The target is a bacterial YCII-related domain-containing protein.

Target sequence: MPKFLAVYTGTPPGPDAGPPSAEVIARGMKAWQDWMEQHASQIVDAGGPLGATKKASKAGVTDTKNNLSGYVIVEAASHDAAARLFENHPHFSIFPGEAVEIMTCPPIPTMD

Starting binder sequence: SAAEERRRFNRLLRRMLLMALIMYARLYVDDEDEYEEVMRAVRQFMRENTDDDVADEEIFRGVVELYEKFLEIIEKFKRLREQ

Predicted structure:
Amino acid sequence: MPKFLAVYTGTPPGPDAGPPSAEVIARGMKAWQDWMEQHASQIVDAGGPLGATKKASKAGVTDTKNNLSGYVIVEAASHDAAARLFENHPHFSIFPGEAVEIMTCPPIPTMD
Amino acid sequence: SAAEERRRFNRLLRRMLLMALIMYARLYVDDEDEYEEVMRAVRQFMRENTDDDVADEEIFRGVVELYEKFLEIIEKFKRLREQ
């Protein structure tokens, strides 16, 4: 099946926001677990969190910021099907994430 | 096999719950020393949790307990900054 890169995006909370309680975390982690139980067979690469960003450009290497917080690679029958995997995802329904952006990974043709 | 599939699922579950936990903890931890202590706790958790045959409830409980350690670290550094 085709592969899709899904990127978790996030906006930092305001300076007065404290960390979620353990109770909120447990509820959100349960929702993540439920999501995984539904879709585990379609996860190609579990991915990982994304941290500090350096930018390499004509100006050299500099520190920069973006809103990309994590990624996963999934497979699905179509781009729409890949996007539907993330409907109501706990990332933005329980946690203060912004969204999940799902993009195609067009294959590079093989010589076979 | 069913056993290999369950172990594979448990490895995936542990990794994805940790990813989620780190993503959301990172939003509240800007100090480099504080973040390194958080990641040290994550690395210790990973060393202690290599058994893929445990019940998924045990994986879930372990991740929630790890978050409780994150809260302790955050409070520790808050107190240090106030001294």

All structures and effects on binding described here come from computed models of the complex, not from measurement.

The first variant changes helix 1 of the starting binder with F9→R, M16→P, L27→M and Y28→V. Binder F9 and M16 rest on the target's helix around M36, while L27 and Y28 meet its proline-rich loop at P13. The combination is predicted to be strongly deleterious. R9 hardly reaches the target, P16 keeps only target M36, and V28 only P13. Proline probably also strains the helix, although its share of the loss cannot be separated.

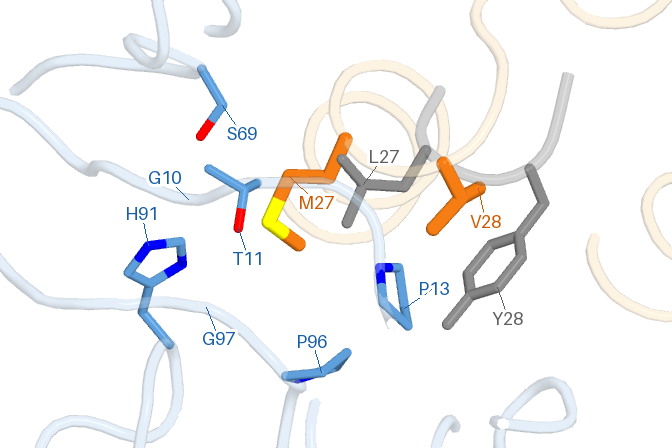
L27→M and Y28→V near target G10, P13 and P96, with old side chains gray, new ones orange and target residues blue. Each close-up shows one of several predicted models, with close polar atoms joined by dashes; only those that persist from model to model count as bonds in the text.

The starting design, still the current lead, next receives Y24→F. This tyrosine lies against target M29 and F95 and hydrogen-bonds to W32 and H91. Predicted binding is essentially unchanged, and the mutation is not kept. Without its hydroxyl, the ring settles against target P20, I25 and P96, where nonpolar contact may make up for the missing bonds.

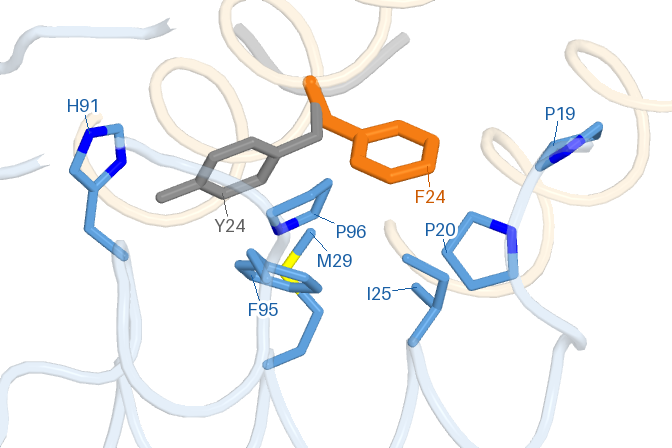
Y24→F among target P20, I25, H91 and P96.

F9→M, R15→E, L21→F and L27→K come together. In the lead, F9 covers target M36, E37 and A40, R15 hydrogen-bonds to the backbone of target G47, L21 grazes the surface, and L27 touches target P13 and P96. The set is computed to be unfavorable. M9 shifts to target Q33, E15 and F21 find no lasting partner, and K27 trades the prolines for a hydrogen bond to target T11. Glutamate cannot replace arginine as a hydrogen-bond donor, which is one plausible cost.

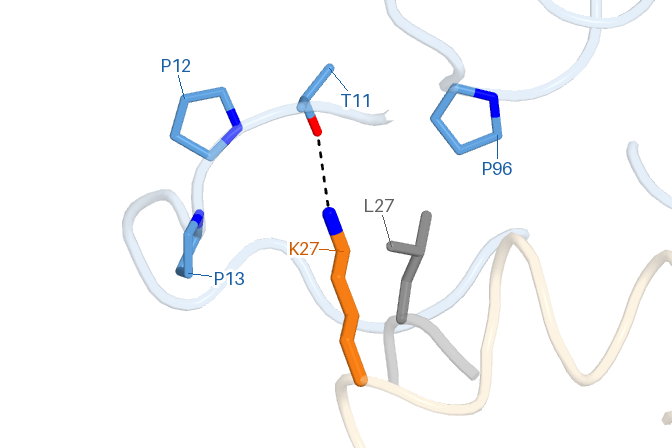
L27→K beside target T11, P13 and P96.

Another variant combines L12→K, A20→M, L21→K and I22→M. Binder L12 occupies a nonpolar patch around target M36 and I43, A20 faces target M29 and W32, L21 is peripheral, and I22 touches target P49. The predicted loss is large. The models give no reliable placement of the binder, so new contacts cannot be assigned. A charge in the nonpolar patch and crowding at position 20 are both possible causes.

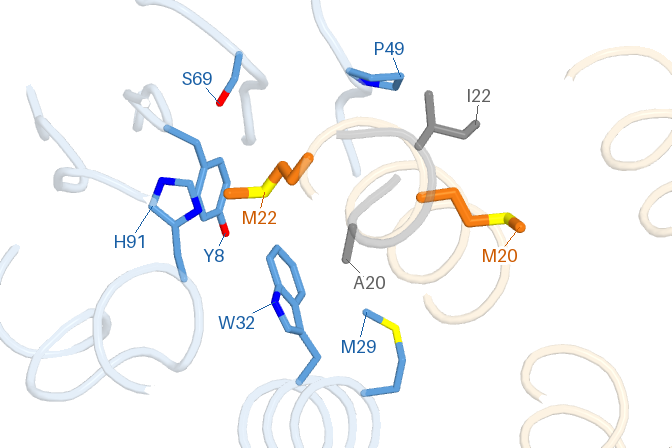
I22→M and A20→M, overlaid on the lead's pose, near target M29, W32 and P49.

F9→Y, M19→W, Y24→V and Y28→A redistribute aromatic bulk along helix 1. F9 and Y24 have their starting contacts, M19 lies on target W32, G48 and P49, and Y28 spans target P13 and G18 to P20. The variant is predicted to be very harmful. Y9 gains a hydrogen bond to target E37 and W19 reaches target Y8, but V24 lacks the tyrosine's hydrogen bonds and A28 retains only target P19. Uncovering the loop may contribute, though no mutation is isolated.

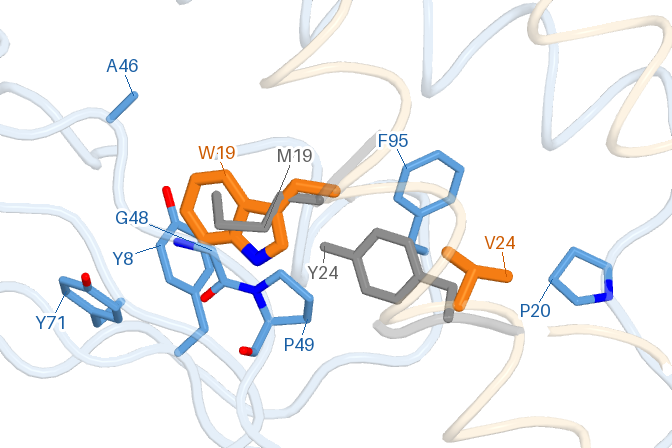
M19→W and Y24→V with target Y8, P20, P49 and F95.

In binder helix 3, V63→F enlarges a residue that only brushes target M29. It is predicted to be neutral, and valine stays. The ring does rest on M29, but binder A20 loses its contact with that residue, suggesting an exchange with no net benefit.

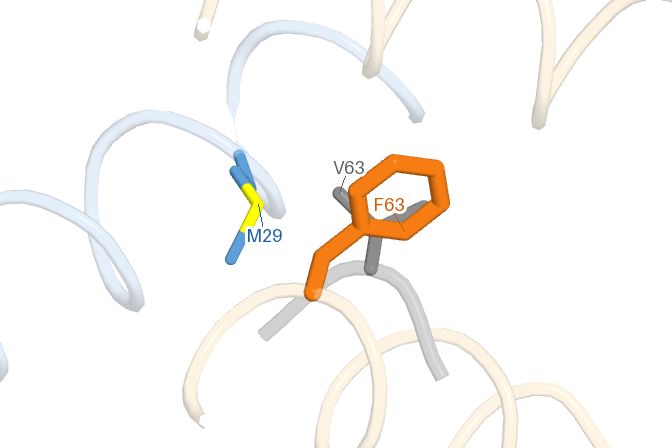
V63→F next to target M29.

A20→P, Y28→R and D56→Q alter the alanine facing target M29 and W32, the tyrosine on the proline-rich loop, and an aspartate hydrogen-bonded to target Q33. Predicted binding is sharply reduced. The new proline touches target W32 and F95, R28 holds only target P13, and Q56 loses the hydrogen bond. A distorted helix and a less covered loop are likely liabilities.

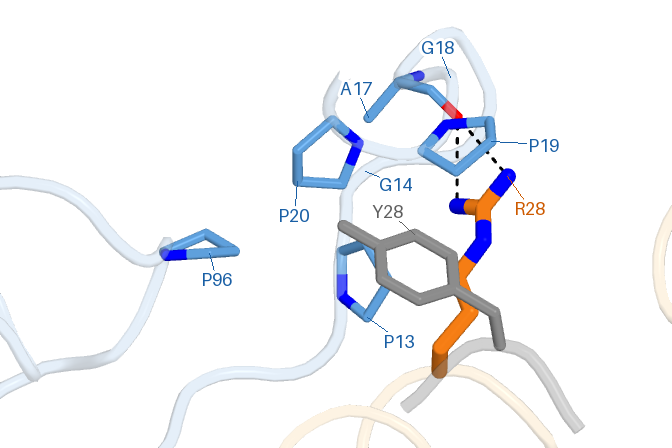
Y28→R along target P13, G18, P19 and P20.

L17→E, M19→K and M23→Q make the middle of helix 1 more polar. L17 touches target M29, both methionines contact target W32 and P49, and M23 also reaches the target's strands at Y8, S69 and G70. The result is computed to be highly unfavorable. No dependable binding arrangement emerges, probably because burying polar groups on this largely nonpolar surface strips them of water without compensation.

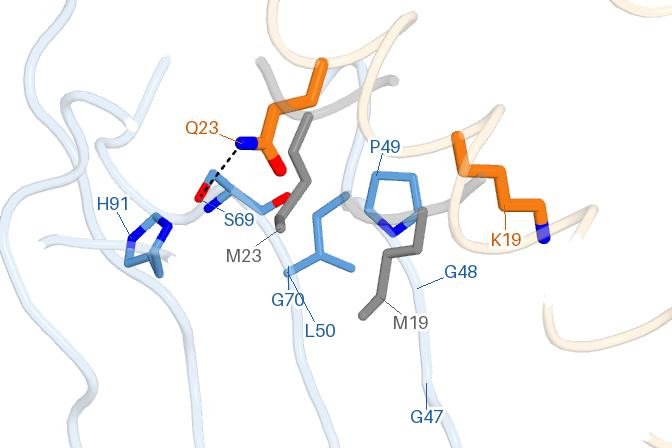
M23→Q and M19→K near target G48, P49, S69 and G70.

Y24→V is now tested alone, removing the ring that hydrogen-bonds to target W32 and H91. It is predicted to be beneficial, and this variant becomes the current lead. Valine contacts target P20 and F95, binder M23 reaches target H91, and the backbone of binder D30 bonds to target K65. Since phenylalanine was neutral, smaller size seems to matter more than removal of the hydroxyl, perhaps by letting neighbors settle. The same mutation was part of an earlier, much poorer variant, which shows how a group can hide a useful change.

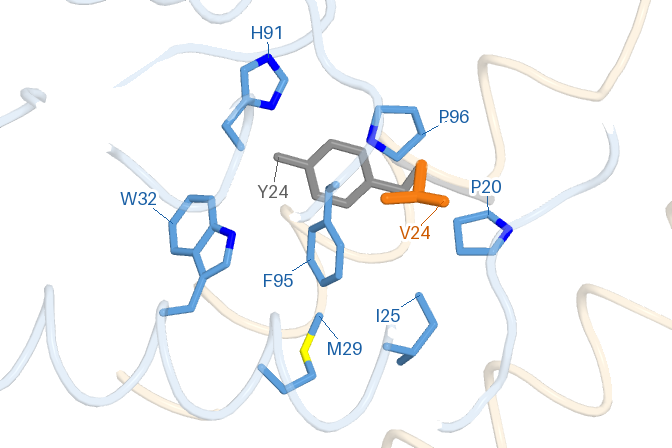
Y24→V among target P20, W32, H91 and F95.

In the new lead, L27→M replaces a leucine lying against target G10 and P96. The mutation is predicted to be harmless but is not adopted. Methionine keeps the P96 contact, so either nonpolar side chain appears adequate.

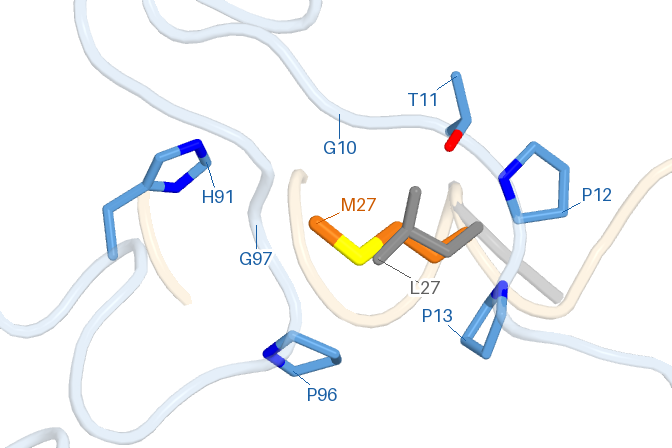
L27→M beside target G10 and P96.

Y35→T shortens a residue of binder helix 2 that touches target G51. Predicted binding stays about the same, as does the lead. Threonine makes no persistent contact, which implies that the tyrosine adds little.

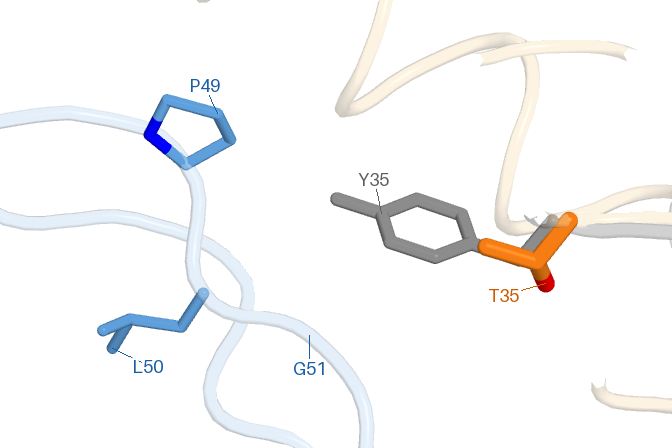
Y35→T near target P49, L50 and G51.

Y67→M replaces a helix 3 tyrosine that lies on target P20 and I25 and hydrogen-bonds to the P20 backbone. It is predicted to be deleterious. Methionine retains only I25, and several contacts shift elsewhere. The tyrosine probably suits this site by offering both a flat face for the proline and a hydroxyl for its backbone.

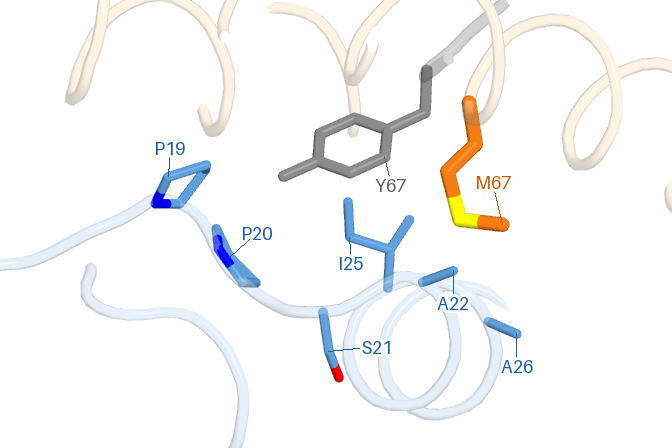
Y67→M against target P20, A22 and I25.

F9→R, L27→M and Y35→F are applied together. In the current lead, F9 touches only target E37, L27 meets target G10 and P96, and Y35 meets target G51. There is a predicted gain, and all three mutations are carried forward. R9 forms a salt bridge with target E37, and binder D30 forms one with target K65. M27 lies on target P96 and G97, while F35 has no stable contact. The charge pairs are a plausible explanation, but arginine is never tested alone.

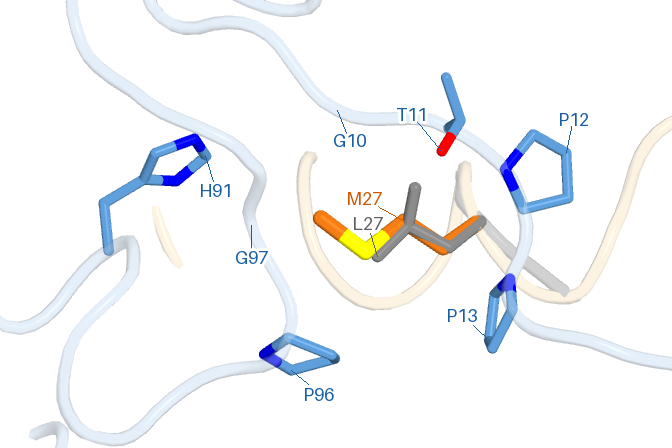
L27→M with target G10, P96 and G97.

M27→L restores leucine where methionine touches target P96 and G97. The reversal is computed to be neutral, so the lead keeps methionine. Leucine contacts target G10, T11 and P96, again suggesting that the two are interchangeable here.

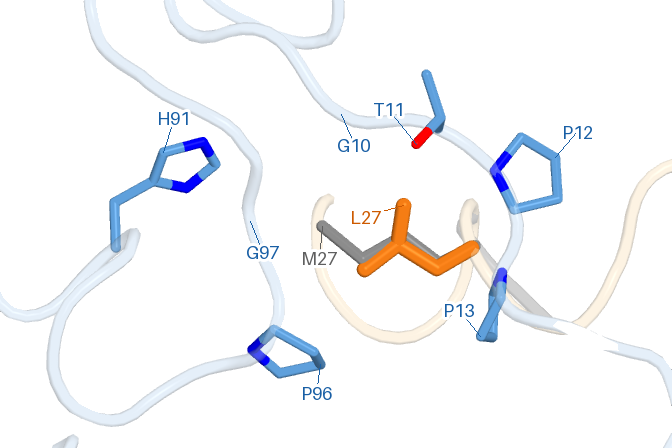
M27→L beside target G10, T11, P96 and G97.

The next variant carries R9→F, M27→L, F60→V and I74→Y. Beforehand, R9 pairs with target E37, M27 lies on target P96 and G97, F60 covers target M29 and K30, and I74 just skims target P19. Predicted binding is improved, making this the current lead. F9 spreads across target M36, E37 and A40, L27 returns to target G10 and P96, V60 meets target M29 and Q33, and Y74 rests on P19. Better nonpolar fit may outweigh the lost salt bridge, although the credit belongs to the set.

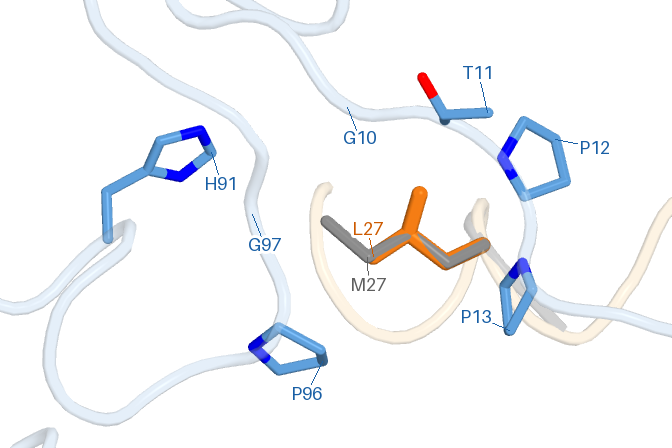
M27→L near target G10, P96 and G97.

L12→F, L13→I, L17→S and M23→L reshape helix 1. Between them, the leucines contact target M29, W32, Q33 and M36, while M23 sits among target Y8, W32, S69 and H91. The variant is predicted to be severely harmful. I13 loses target M36, S17 loses target W32, and L23 exchanges target H91 for P49. Binder F9 also slips off target M36 and A40. This surface may depend on side-chain shape as well as hydrophobicity, though the polar serine confounds that reading.

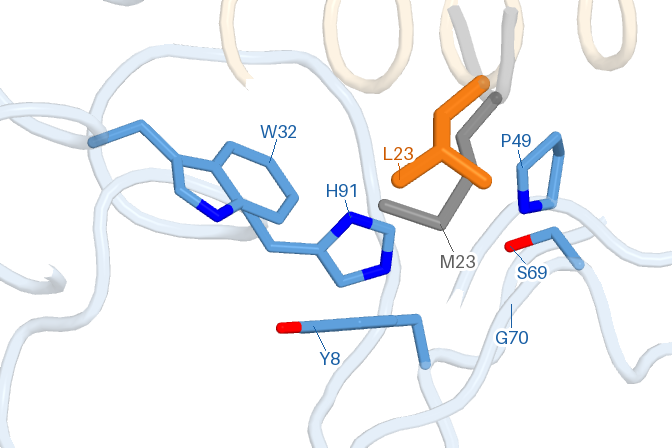
M23→L among target Y8, W32, P49 and H91.

M16→R, L21→V, L27→S and Y67→F follow. M16 lies on target W32, M36 and A46, L21 grazes target M29, L27 touches target G10 and P96, and Y67 bonds to the backbone of target P20. Together they are computed to be unfavorable. R16 finds hydrogen bonds to target Y8 and the A46 backbone, and V21 meets M29, but S27 nearly loses contact and F67 keeps only target I25. The new bonds apparently fail to repay the burial of a charge and the losses along the loops.

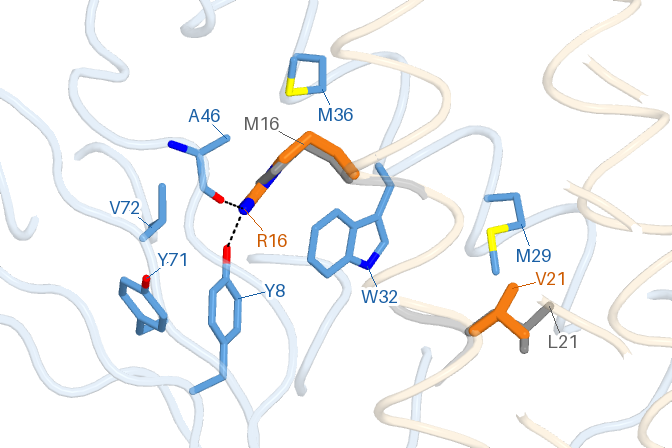
M16→R and L21→V with target Y8, M29, W32 and A46.

D56→A, E57→F and E68→R remove acidic groups from helix 3. D56 hydrogen-bonds to target Q33 but sits near the like-charged E37, E57 scarcely reaches Q33, and E68 touches target A22. The predicted effect is neutral, and the lead stands. A56 gives up the bond, F57 has no lasting contact, and R68 still meets A22. Relief of repulsion may offset the lost hydrogen bond.

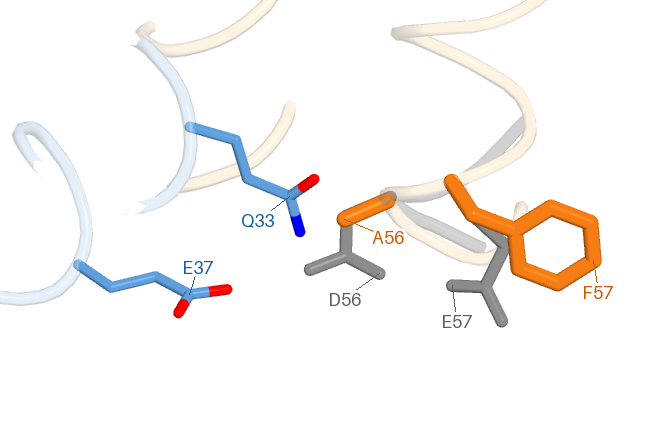
D56→A and E57→F near target Q33 and E37.

F70→L removes a binder ring that rests on target P19. It is predicted to be harmless, with no gain to carry forward. Leucine no longer holds the proline, but binder Y28, L71 and Y74 also cover it in the lead, which may make this contact redundant.

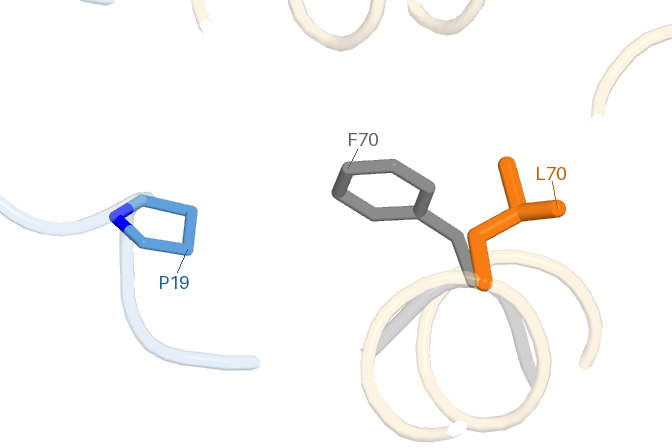
F70→L beside target P19.

The best design overall is therefore the lead carrying Y24→V, Y35→F, F60→V and I74→Y, with positions 9 and 27 back at their starting residues. Its predicted binding is greatly improved over the start, and its interface is modelled with confidence.

Final binder sequence: SAAEERRRFNRLLRRMLLMALIMVARLYVDDEDEFEEVMRAVRQFMRENTDDDVADEEIVRGVVELYEKFLEIYEKFKRLREQ

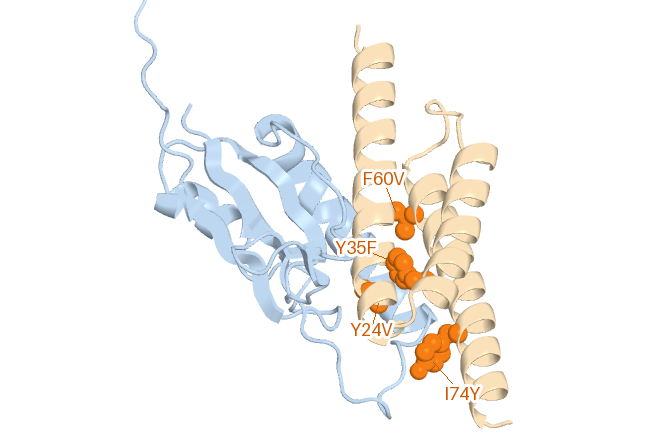
The whole final complex, with the target pale blue, the binder pale orange and side chains that differ from the start as orange spheres.

The predictions favor a binder whose helix 1 lays a nonpolar face over target M29, W32, M36 and P49. Binder L12, L13, M16, L17, M19, A20, I22 and M23 form that face, with R15 bonding to the backbone of target G47 alongside. Variants that put proline, charged or polar residues into the face all show predicted losses, though always as groups of mutations. At binder position 24, the compact valine is favored over tyrosine, whereas phenylalanine brings no gain. Position 27 accepts leucine or methionine against target P96, and position 9 appears in improved variants both as phenylalanine and as an arginine paired with target E37.

Around target P19 and P20, the models favor tyrosines. Binder Y67, with its ring and backbone hydrogen bond, has the most direct support, while the evidence for Y28 and Y74, as for V60 on the target's helix, comes from combined mutations. Binder positions 35, 56, 57, 63, 68 and 70 tolerate the substitutions tried. The predictions argue mainly against interrupting helix 1, burying charge in its nonpolar face, and removing the tyrosines that cover the target's proline-rich loop.